The site on acyl-coenzyme A thioesterase THEM4 poses a chemical problem: its strands and loop mix exposed backbone, small nonpolar patches and charged side chains, mostly positive. A binder must cover the nonpolar surface while accommodating those charges.

Target: MNEMLMDLERQEEVNLHRNCFACGSNNGIGLGLKFYKKEGGTVFGNFYADPKYEGYSGVIHGGIIATLLDSVMTHCLLMENIPAFTGRLLIKYSAPIRTGRIVRLEARIVGESRRVFTLEGKAFVEGKKVASAKARYMRPGPHHIPLDSQSVIPV

Starting binder: MSEKLKKLAEKIYNAAKEIGVPLKIVDKGDEIQVIFYSELKGKYNIFHINEDDSLEEIAEIVAGNIDGLSDEEYEEQKQKFLELAKKQ

Backbone model:
């Protein structure tokens, strides 16, 4: 159990996302998200709705919720070693997320086509869906130029 | 669905049929779902298209759902789809 979780974290830390605002282990002001893959290809993670992320008093900022969903969906591709840019992100907010709660995030790939990927994400509080997302991600062209060549570290 | 989105759906369907790519289109109101079945992976691939999507990106999606193409063959099918869709 712990070794598998550490392997996932180490894999994510080796990726170009080390300083990512959502999941980067090197980002001191980031959200600190960790994601895991379960059987069936679903990616999931948990987020503590710390009051420092509130928008209106007692309620998590809608932009934070969008970041959570984009990140869990992006990790569906990153765990398959597919670097991709967010091309379209549509968020539906079903209920406010109160501070102090645990937000469960889940995502999966619903369509794959060479360079274009369709993903779905969901956020739950106490088993109830409070937000959802549909997204389209695009990988770079066939020459595979790194997303940020200055961030590429020789191994 | 809007008249513009309906025309886009017809362009997609007719061009894909012409190049031999089976697909299904489902009306979702302000968007359509374009659905492919991958024999190789044994699963459905679902894409959401709205009236603001370019034919170029749609061609990438359609040609990219043809299993087993080389990069050159993929580009050829993508351009063939584009030409057929633009003629409508």
């Amino acid at each position: 159990m712990n070794e598998m979780l550490m392997d996932l974290e180490r894999q994510e830390e080796v990726n170009l996302h080390r300083n990512c605002f959502a999941c980067g282990s090197n980002n001191g002001i980031g959200l600190g998200l960790k994601f895991y893959k379960k059987e069936g290809g679903t990616v999931f993670g948990n987020f503590y709705a710390d009051p420092k992320y509130e928008g209106y008093s007692g309620v998590i900022h809608g932009g934070i919720i969008a970041t959570l969903l984009d990140s869990v969906m992006t990790h569906c591709l990153l765990m398959e070693n597919i670097p991709a840019f967010t091309g379209r992100l549509l968020i539906k907010y079903s209920a406010p997320i109160r501070t102090g709660r645990i937000v469960r995030l889940e995502a999966r790939i619903v369509g794959e086509s060479r360079r274009v990927f369709t993903l779905e994400g969901k956020a739950f509080v106490e088993g109830k869906k409070v937000a959802s997302a549909k997204a389209r991600y695009m990988r770079p062209g066939p020459h595979h130029i790194p997303l940020d060549s200055q961030s590429v570290i020789p191994v | 669905m809007s008249e513009k989105l309906k025309k886009l759906a017809e362009k997609i369907y007719n061009a894909a049929k012409e190049i031999g790519v089976p697909l299904k289109i489902v009306d979702k109101g302000d968007e359509i779902q374009v659905i492919f079945y991958s024999e190789l992976k044994g699963k459905y691939n679902i894409f959401h298209i709205n009236e603001d999507d370019s034919l170029e990106e749609i061609a990438e999606i359609v040609a990219g759902n043809i299993d087993g193409l080389s990069d050159e063959e993929y580009e050829e099918q993508k351009q063939k789809f584009l030409e057929l869709a633009k003629k409508q």

All structures and binding effects here are computational predictions, plausible but unmeasured. Each step mutates the incumbent, the best binder so far, and is compared with it.

## Step 1: F47→W

Problem: Binder strand residue F47 packs against target G111, E112, S113, V116 and T118. What does F47→W do?

Solution: Predicted binding is much weaker, and no reliable pose emerges. The larger ring probably overfills this space.

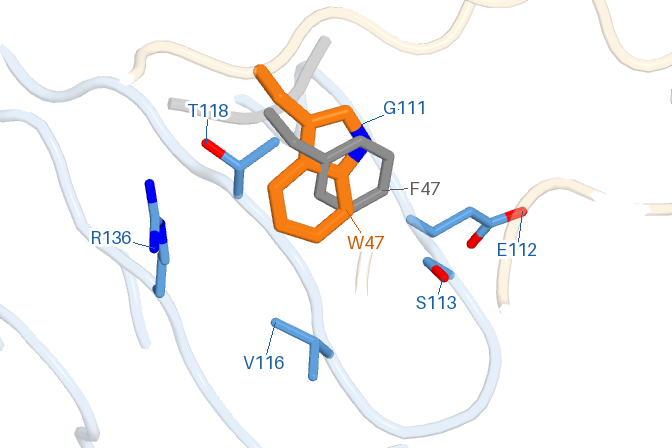
F47→W beside target G111, V116 and T118, with the old side chain gray, the new one orange and target residues blue. Only one of the repeated predictions is pictured each time, with dashes for its possible hydrogen bonds; a bond that most other predictions lack is treated as absent in the text.

## Step 2: E57→R

Problem: Binder helix residue E57 forms a salt bridge with target R136 and packs against M138. How does E57→R fare?

Solution: The predicted binding weakens sharply, leaving the pose uncertain. A long, positive side chain may be repelled by target R136.

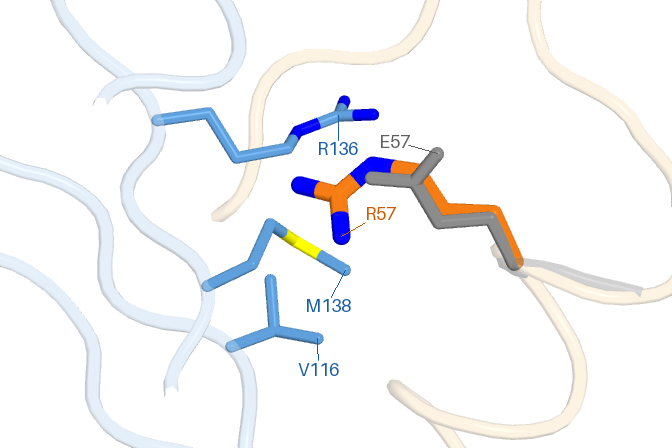
E57→R with target V116, R136 and M138.

## Step 3: F47→V

Problem: Binder F47 lies across the target patch around G111 and V116. What follows from F47→V?

Solution: Predicted binding is far weaker, without a dependable pose. Valine is nonpolar but likely too short to fill the patch.

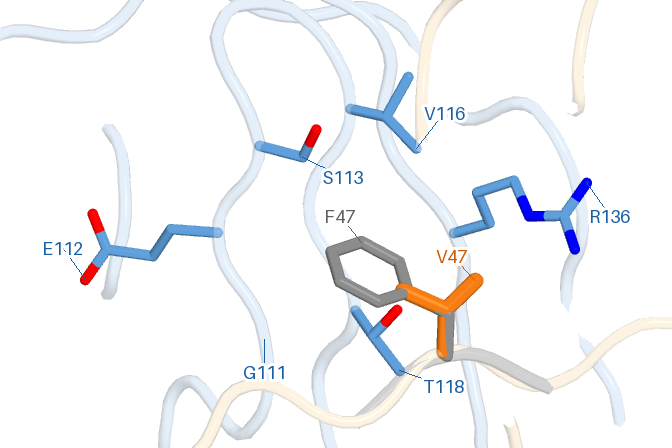
F47→V with target G111, V116 and T118.

## Step 4: L69→Y

Problem: Binder loop residue L69 makes a backbone hydrogen bond to target R114. Does L69→Y matter?

Solution: Predicted binding is about the same. The bond survives, presumably because it does not depend on the side chain.

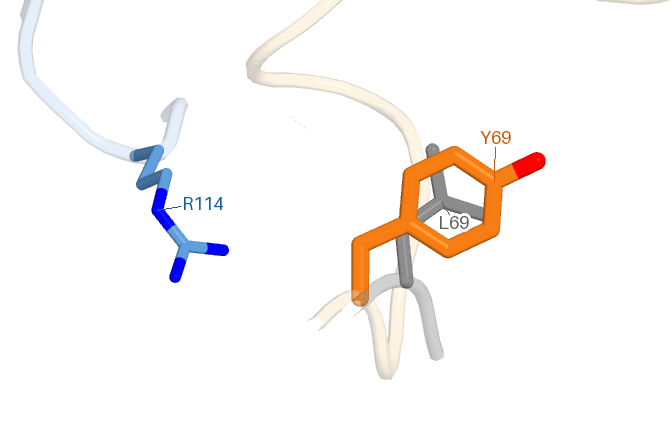
L69→Y with target R114.

## Step 5: S70→Q

Problem: Binder S70, in the same loop, also has a backbone hydrogen bond to target R114. What about S70→Q?

Solution: Little changes in predicted binding. Q70 only grazes target R114, and binder hydrogen bonds to target S113 disappear. A new backbone bond between binder G64 and target R114 may compensate.

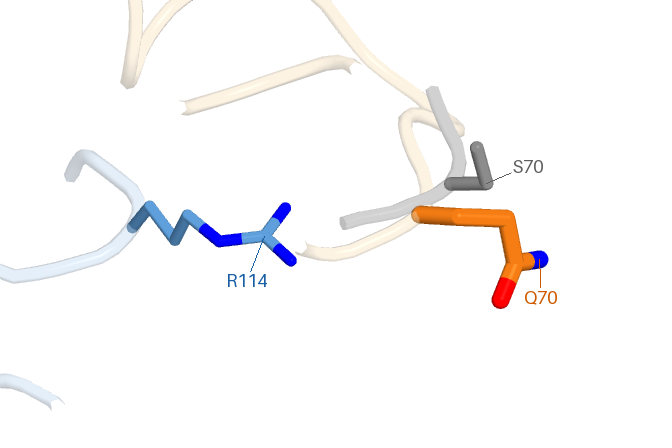
S70→Q with target R114.

## Step 6: I61→Y

Problem: Binder helix residue I61 packs against target V116 and makes a backbone hydrogen bond to S113. What does I61→Y bring?

Solution: Much weaker binding is predicted, with no trustworthy pose. Tyrosine probably crowds a space suited to a compact aliphatic group.

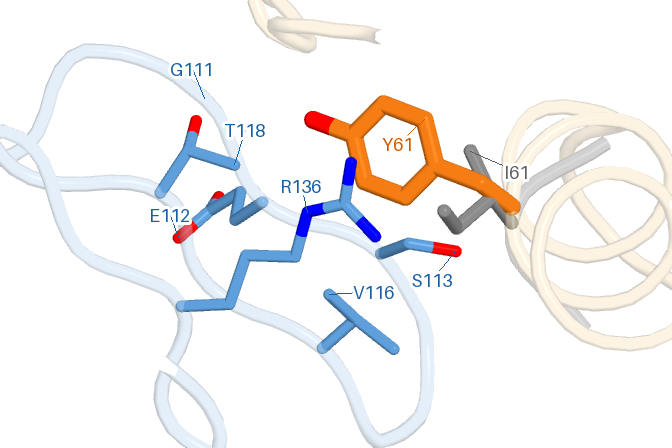
I61→Y with target S113, V116 and T118.

## Step 7: E31→R

Problem: Binder loop residue E31 forms a salt bridge with target K134. How does E31→R compare?

Solution: Predicted binding is weaker. R31 sits close to target K134, likely turning attraction into repulsion.

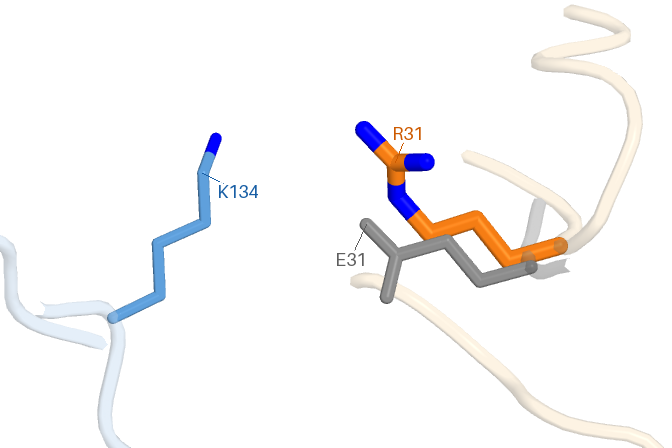
E31→R with target K134.

## Step 8: K43→Q

Problem: Binder strand residue K43 pairs with the opposite charge of target E112. What happens with K43→Q?

Solution: Predicted binding holds roughly steady, although Q43 hardly reaches target E112. Binder K41 still pairs with that glutamate, perhaps making this bridge redundant.

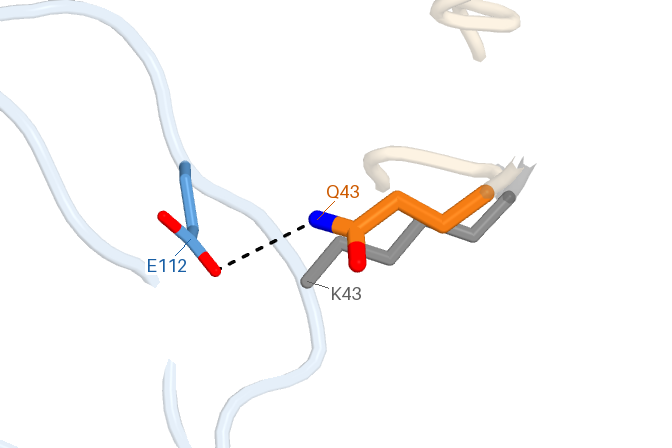
K43→Q with target E112.

## Step 9: Y44→S

Problem: Binder strand residue Y44 only brushes target V110. Does Y44→S make a difference?

Solution: Binding is predicted to be weaker. S44 is equally peripheral, and binder E60 loses its backbone bond to target S113. That bond also vanished harmlessly in steps 4 and 5, so contacts do not explain the result.

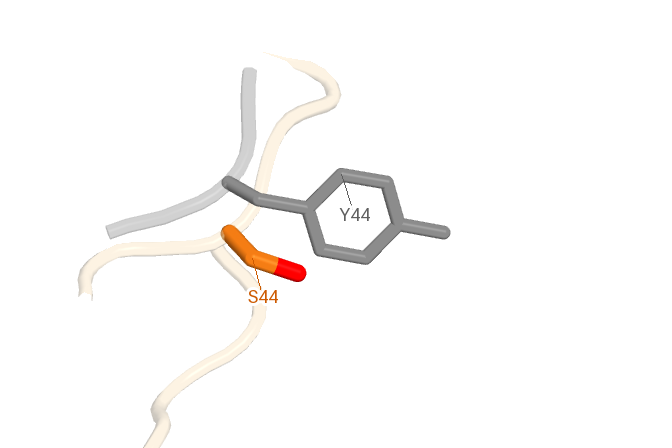
Y44→S, with no target residue close enough to draw.

## Step 10: I49→Y/Y74→F

Problem: Binder strand residue I49 scarcely meets target R136, while binder helix residue Y74 packs against target R114. What does I49→Y/Y74→F do?

Solution: The pair gives weaker predicted binding. Y49 packs against target R136 and F74 against R114, but the pose shifts, separating binder F47 from target V116 and binder E57 from target M138. That lost packing may be the cost, though neither mutation can be singled out.

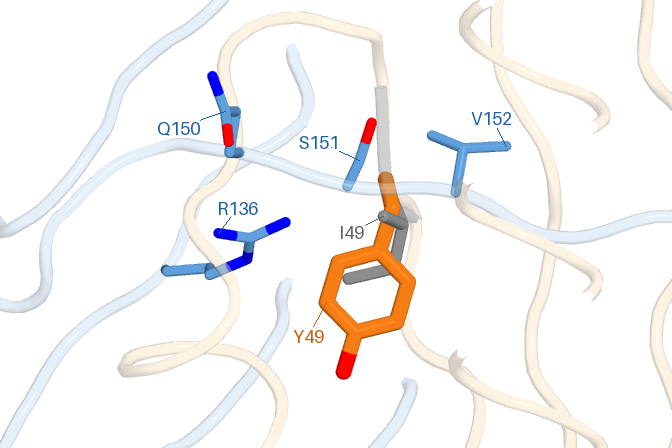
I49→Y with target R136, Q150, S151 and V152.

## Step 11: F47→Y

Problem: Binder F47 contacts target G111 through S113, plus V116 and T118. How does adding a hydroxyl, F47→Y, fare?

Solution: Predicted binding weakens. Y47 keeps much of the packing and hydrogen-bonds to the backbone of target E112 and S113, but binder E60 and I61 lose polar contacts with the target loop. The new bonds may not repay the cost of burying a hydroxyl.

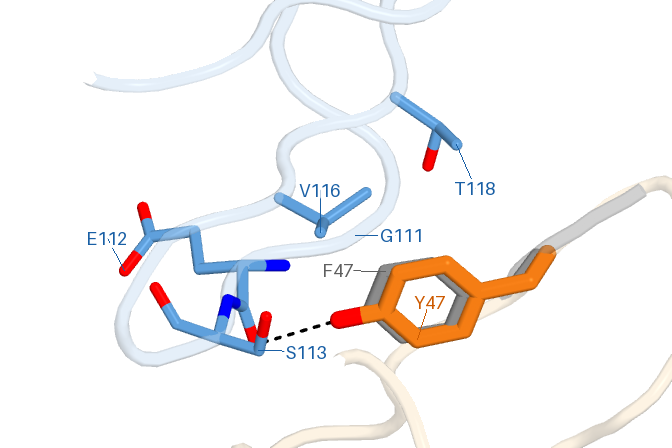
F47→Y with target G111, E112, S113, V116 and T118.

## Step 12: N50→R

Problem: Binder loop residue N50 makes only glancing contact with target R88. What comes of N50→R?

Solution: Predicted binding is stronger, and this becomes the incumbent. R50 packs against target R88 despite their like charges; arginines can stack their flat ends, which may help here. Binder G64 also gains a backbone bond with target R114, while hydrogen bonds to target S113 are lost.

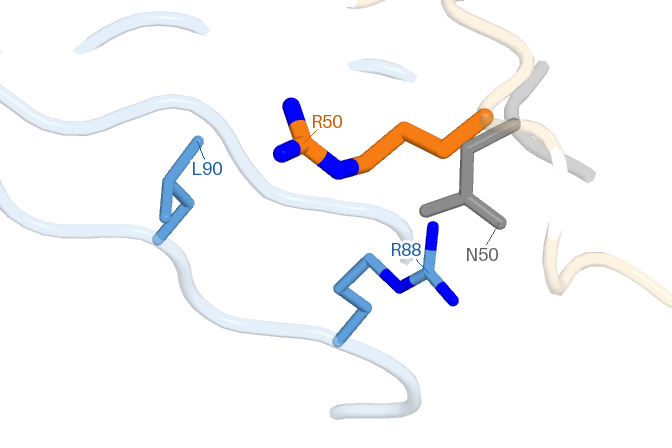
N50→R with target R88 and L90.

## Step 13: Y74→E

Problem: In the incumbent, Y74 packs against target R114 and R115. What is the effect of Y74→E?

Solution: Far weaker binding is predicted, and the pose becomes unreliable. Although glutamate complements those charges, the ring's broad surface probably matters more.

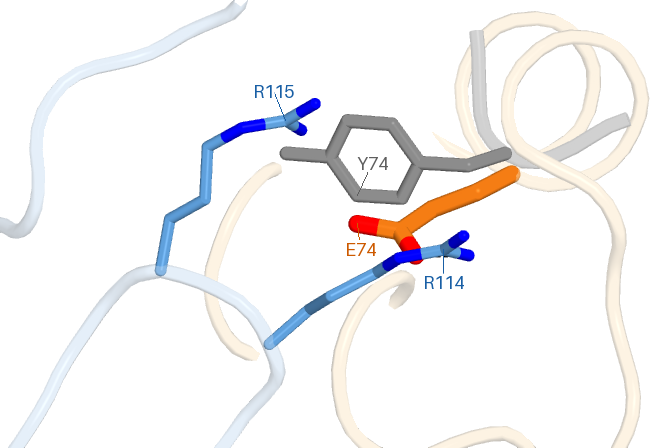
Y74→E with target R114 and R115.

## Step 14: H48→W

Problem: Binder strand residue H48 packs against target T118 and K134, with a backbone hydrogen bond to R136. How does H48→W compare?

Solution: Stronger binding is predicted, so W48 joins R50 in the incumbent. It keeps these contacts and adds target V110 and L119. The broader ring likely covers more of the target's sheet.

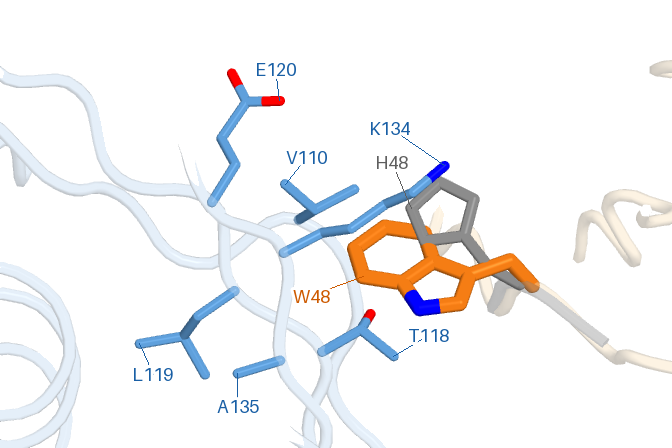
H48→W with target V110, T118, L119 and K134.

## Step 15: K43→R/F47→L

Problem: Binder K43 bridges to target E112, and binder F47 covers the adjoining patch. What does K43→R/F47→L give?

Solution: Predicted binding is much weaker. Both new residues make only marginal contact, and binder N45 and I46 lose some of their hold on the target strands. Earlier steps make the missing ring the likelier cause, but this pair does not isolate it.

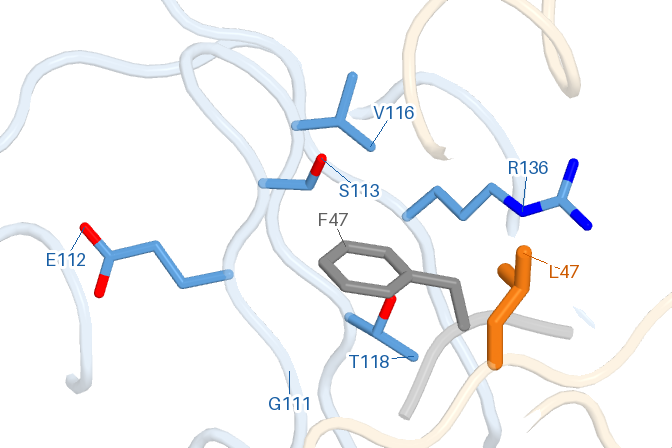
F47→L with target G111, V116 and T118.

## Step 16: N45→D

Problem: Binder strand residue N45 packs against target G111 and E112 and hydrogen-bonds to the latter's backbone. Does N45→D matter?

Solution: Predicted binding is essentially unchanged, and the incumbent stays. D45 keeps those contacts despite the like charge of target E112, suggesting that shape matters more here.

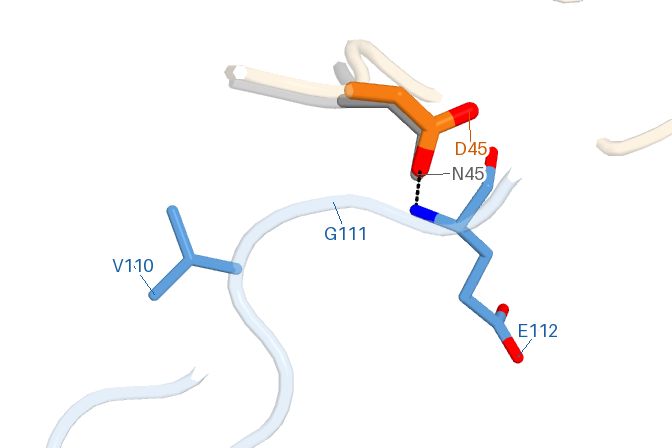
N45→D with target V110, G111 and E112.

## Step 17: Q33→D/E57→V

Problem: Binder strand residue Q33 has no lasting target contact; binder E57 bridges to target R136 and packs against M138. How does Q33→D/E57→V fare?

Solution: Predicted binding is stronger, and both mutations are kept. D33 still has no steady contact and V57 only grazes target R136, but binder W48 trades target V110 for R88, L90 and R136. That repacking may explain the gain, which cannot be assigned to either mutation alone.

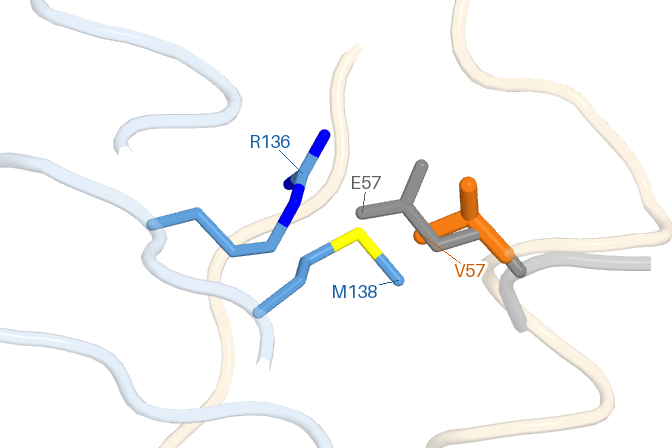
E57→V with target R136 and M138.

## What the target wants

The best design carries Q33→D/H48→W/N50→R/E57→V. Its modelled interface is confident, and its predicted binding is far stronger than the starting binder's.

Final binder: MSEKLKKLAEKIYNAAKEIGVPLKIVDKGDEIDVIFYSELKGKYNIFWIREDDSLEVIAEIVAGNIDGLSDEEYEEQKQKFLELAKKQ

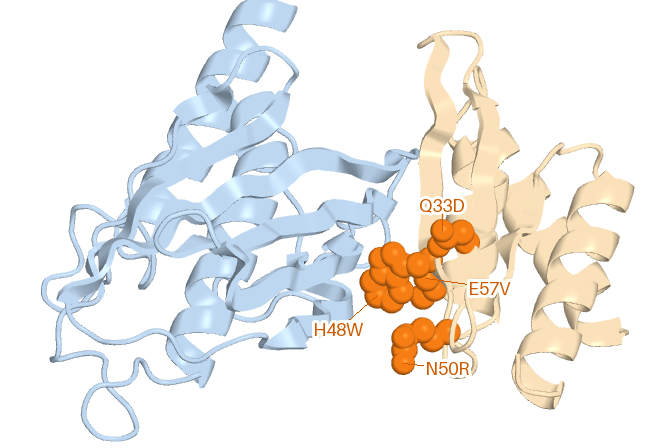
The final complex, with the target pale blue, the binder pale orange and side chains that differ from the start as orange spheres.

The predictions favor a binder strand that pairs with target V110 through the backbone of I46 and carries neighboring aromatics: phenylalanine at 47, over target G111, V116 and T118, and tryptophan at 48, spread across target R88, L90 and K134 through R136. They also favor binder R50 near target R88 and L90, compact I61 against target V116, and Y74 against target R114.

Around this core, binder acids meet target bases: E31 with K134, D52 and D53 with R88, E60 with R115, and D71 with R114. Of these, only E31 is tested. Binder positions 43, 45, 69 and 70 tolerate the single mutations tried, and position 57 can give up its salt bridge, at least alongside D33.

The predictions argue against replacing binder F47, enlarging I61, shrinking Y44 to serine, exchanging Y74 for an acid, or placing arginine at 31 or 57.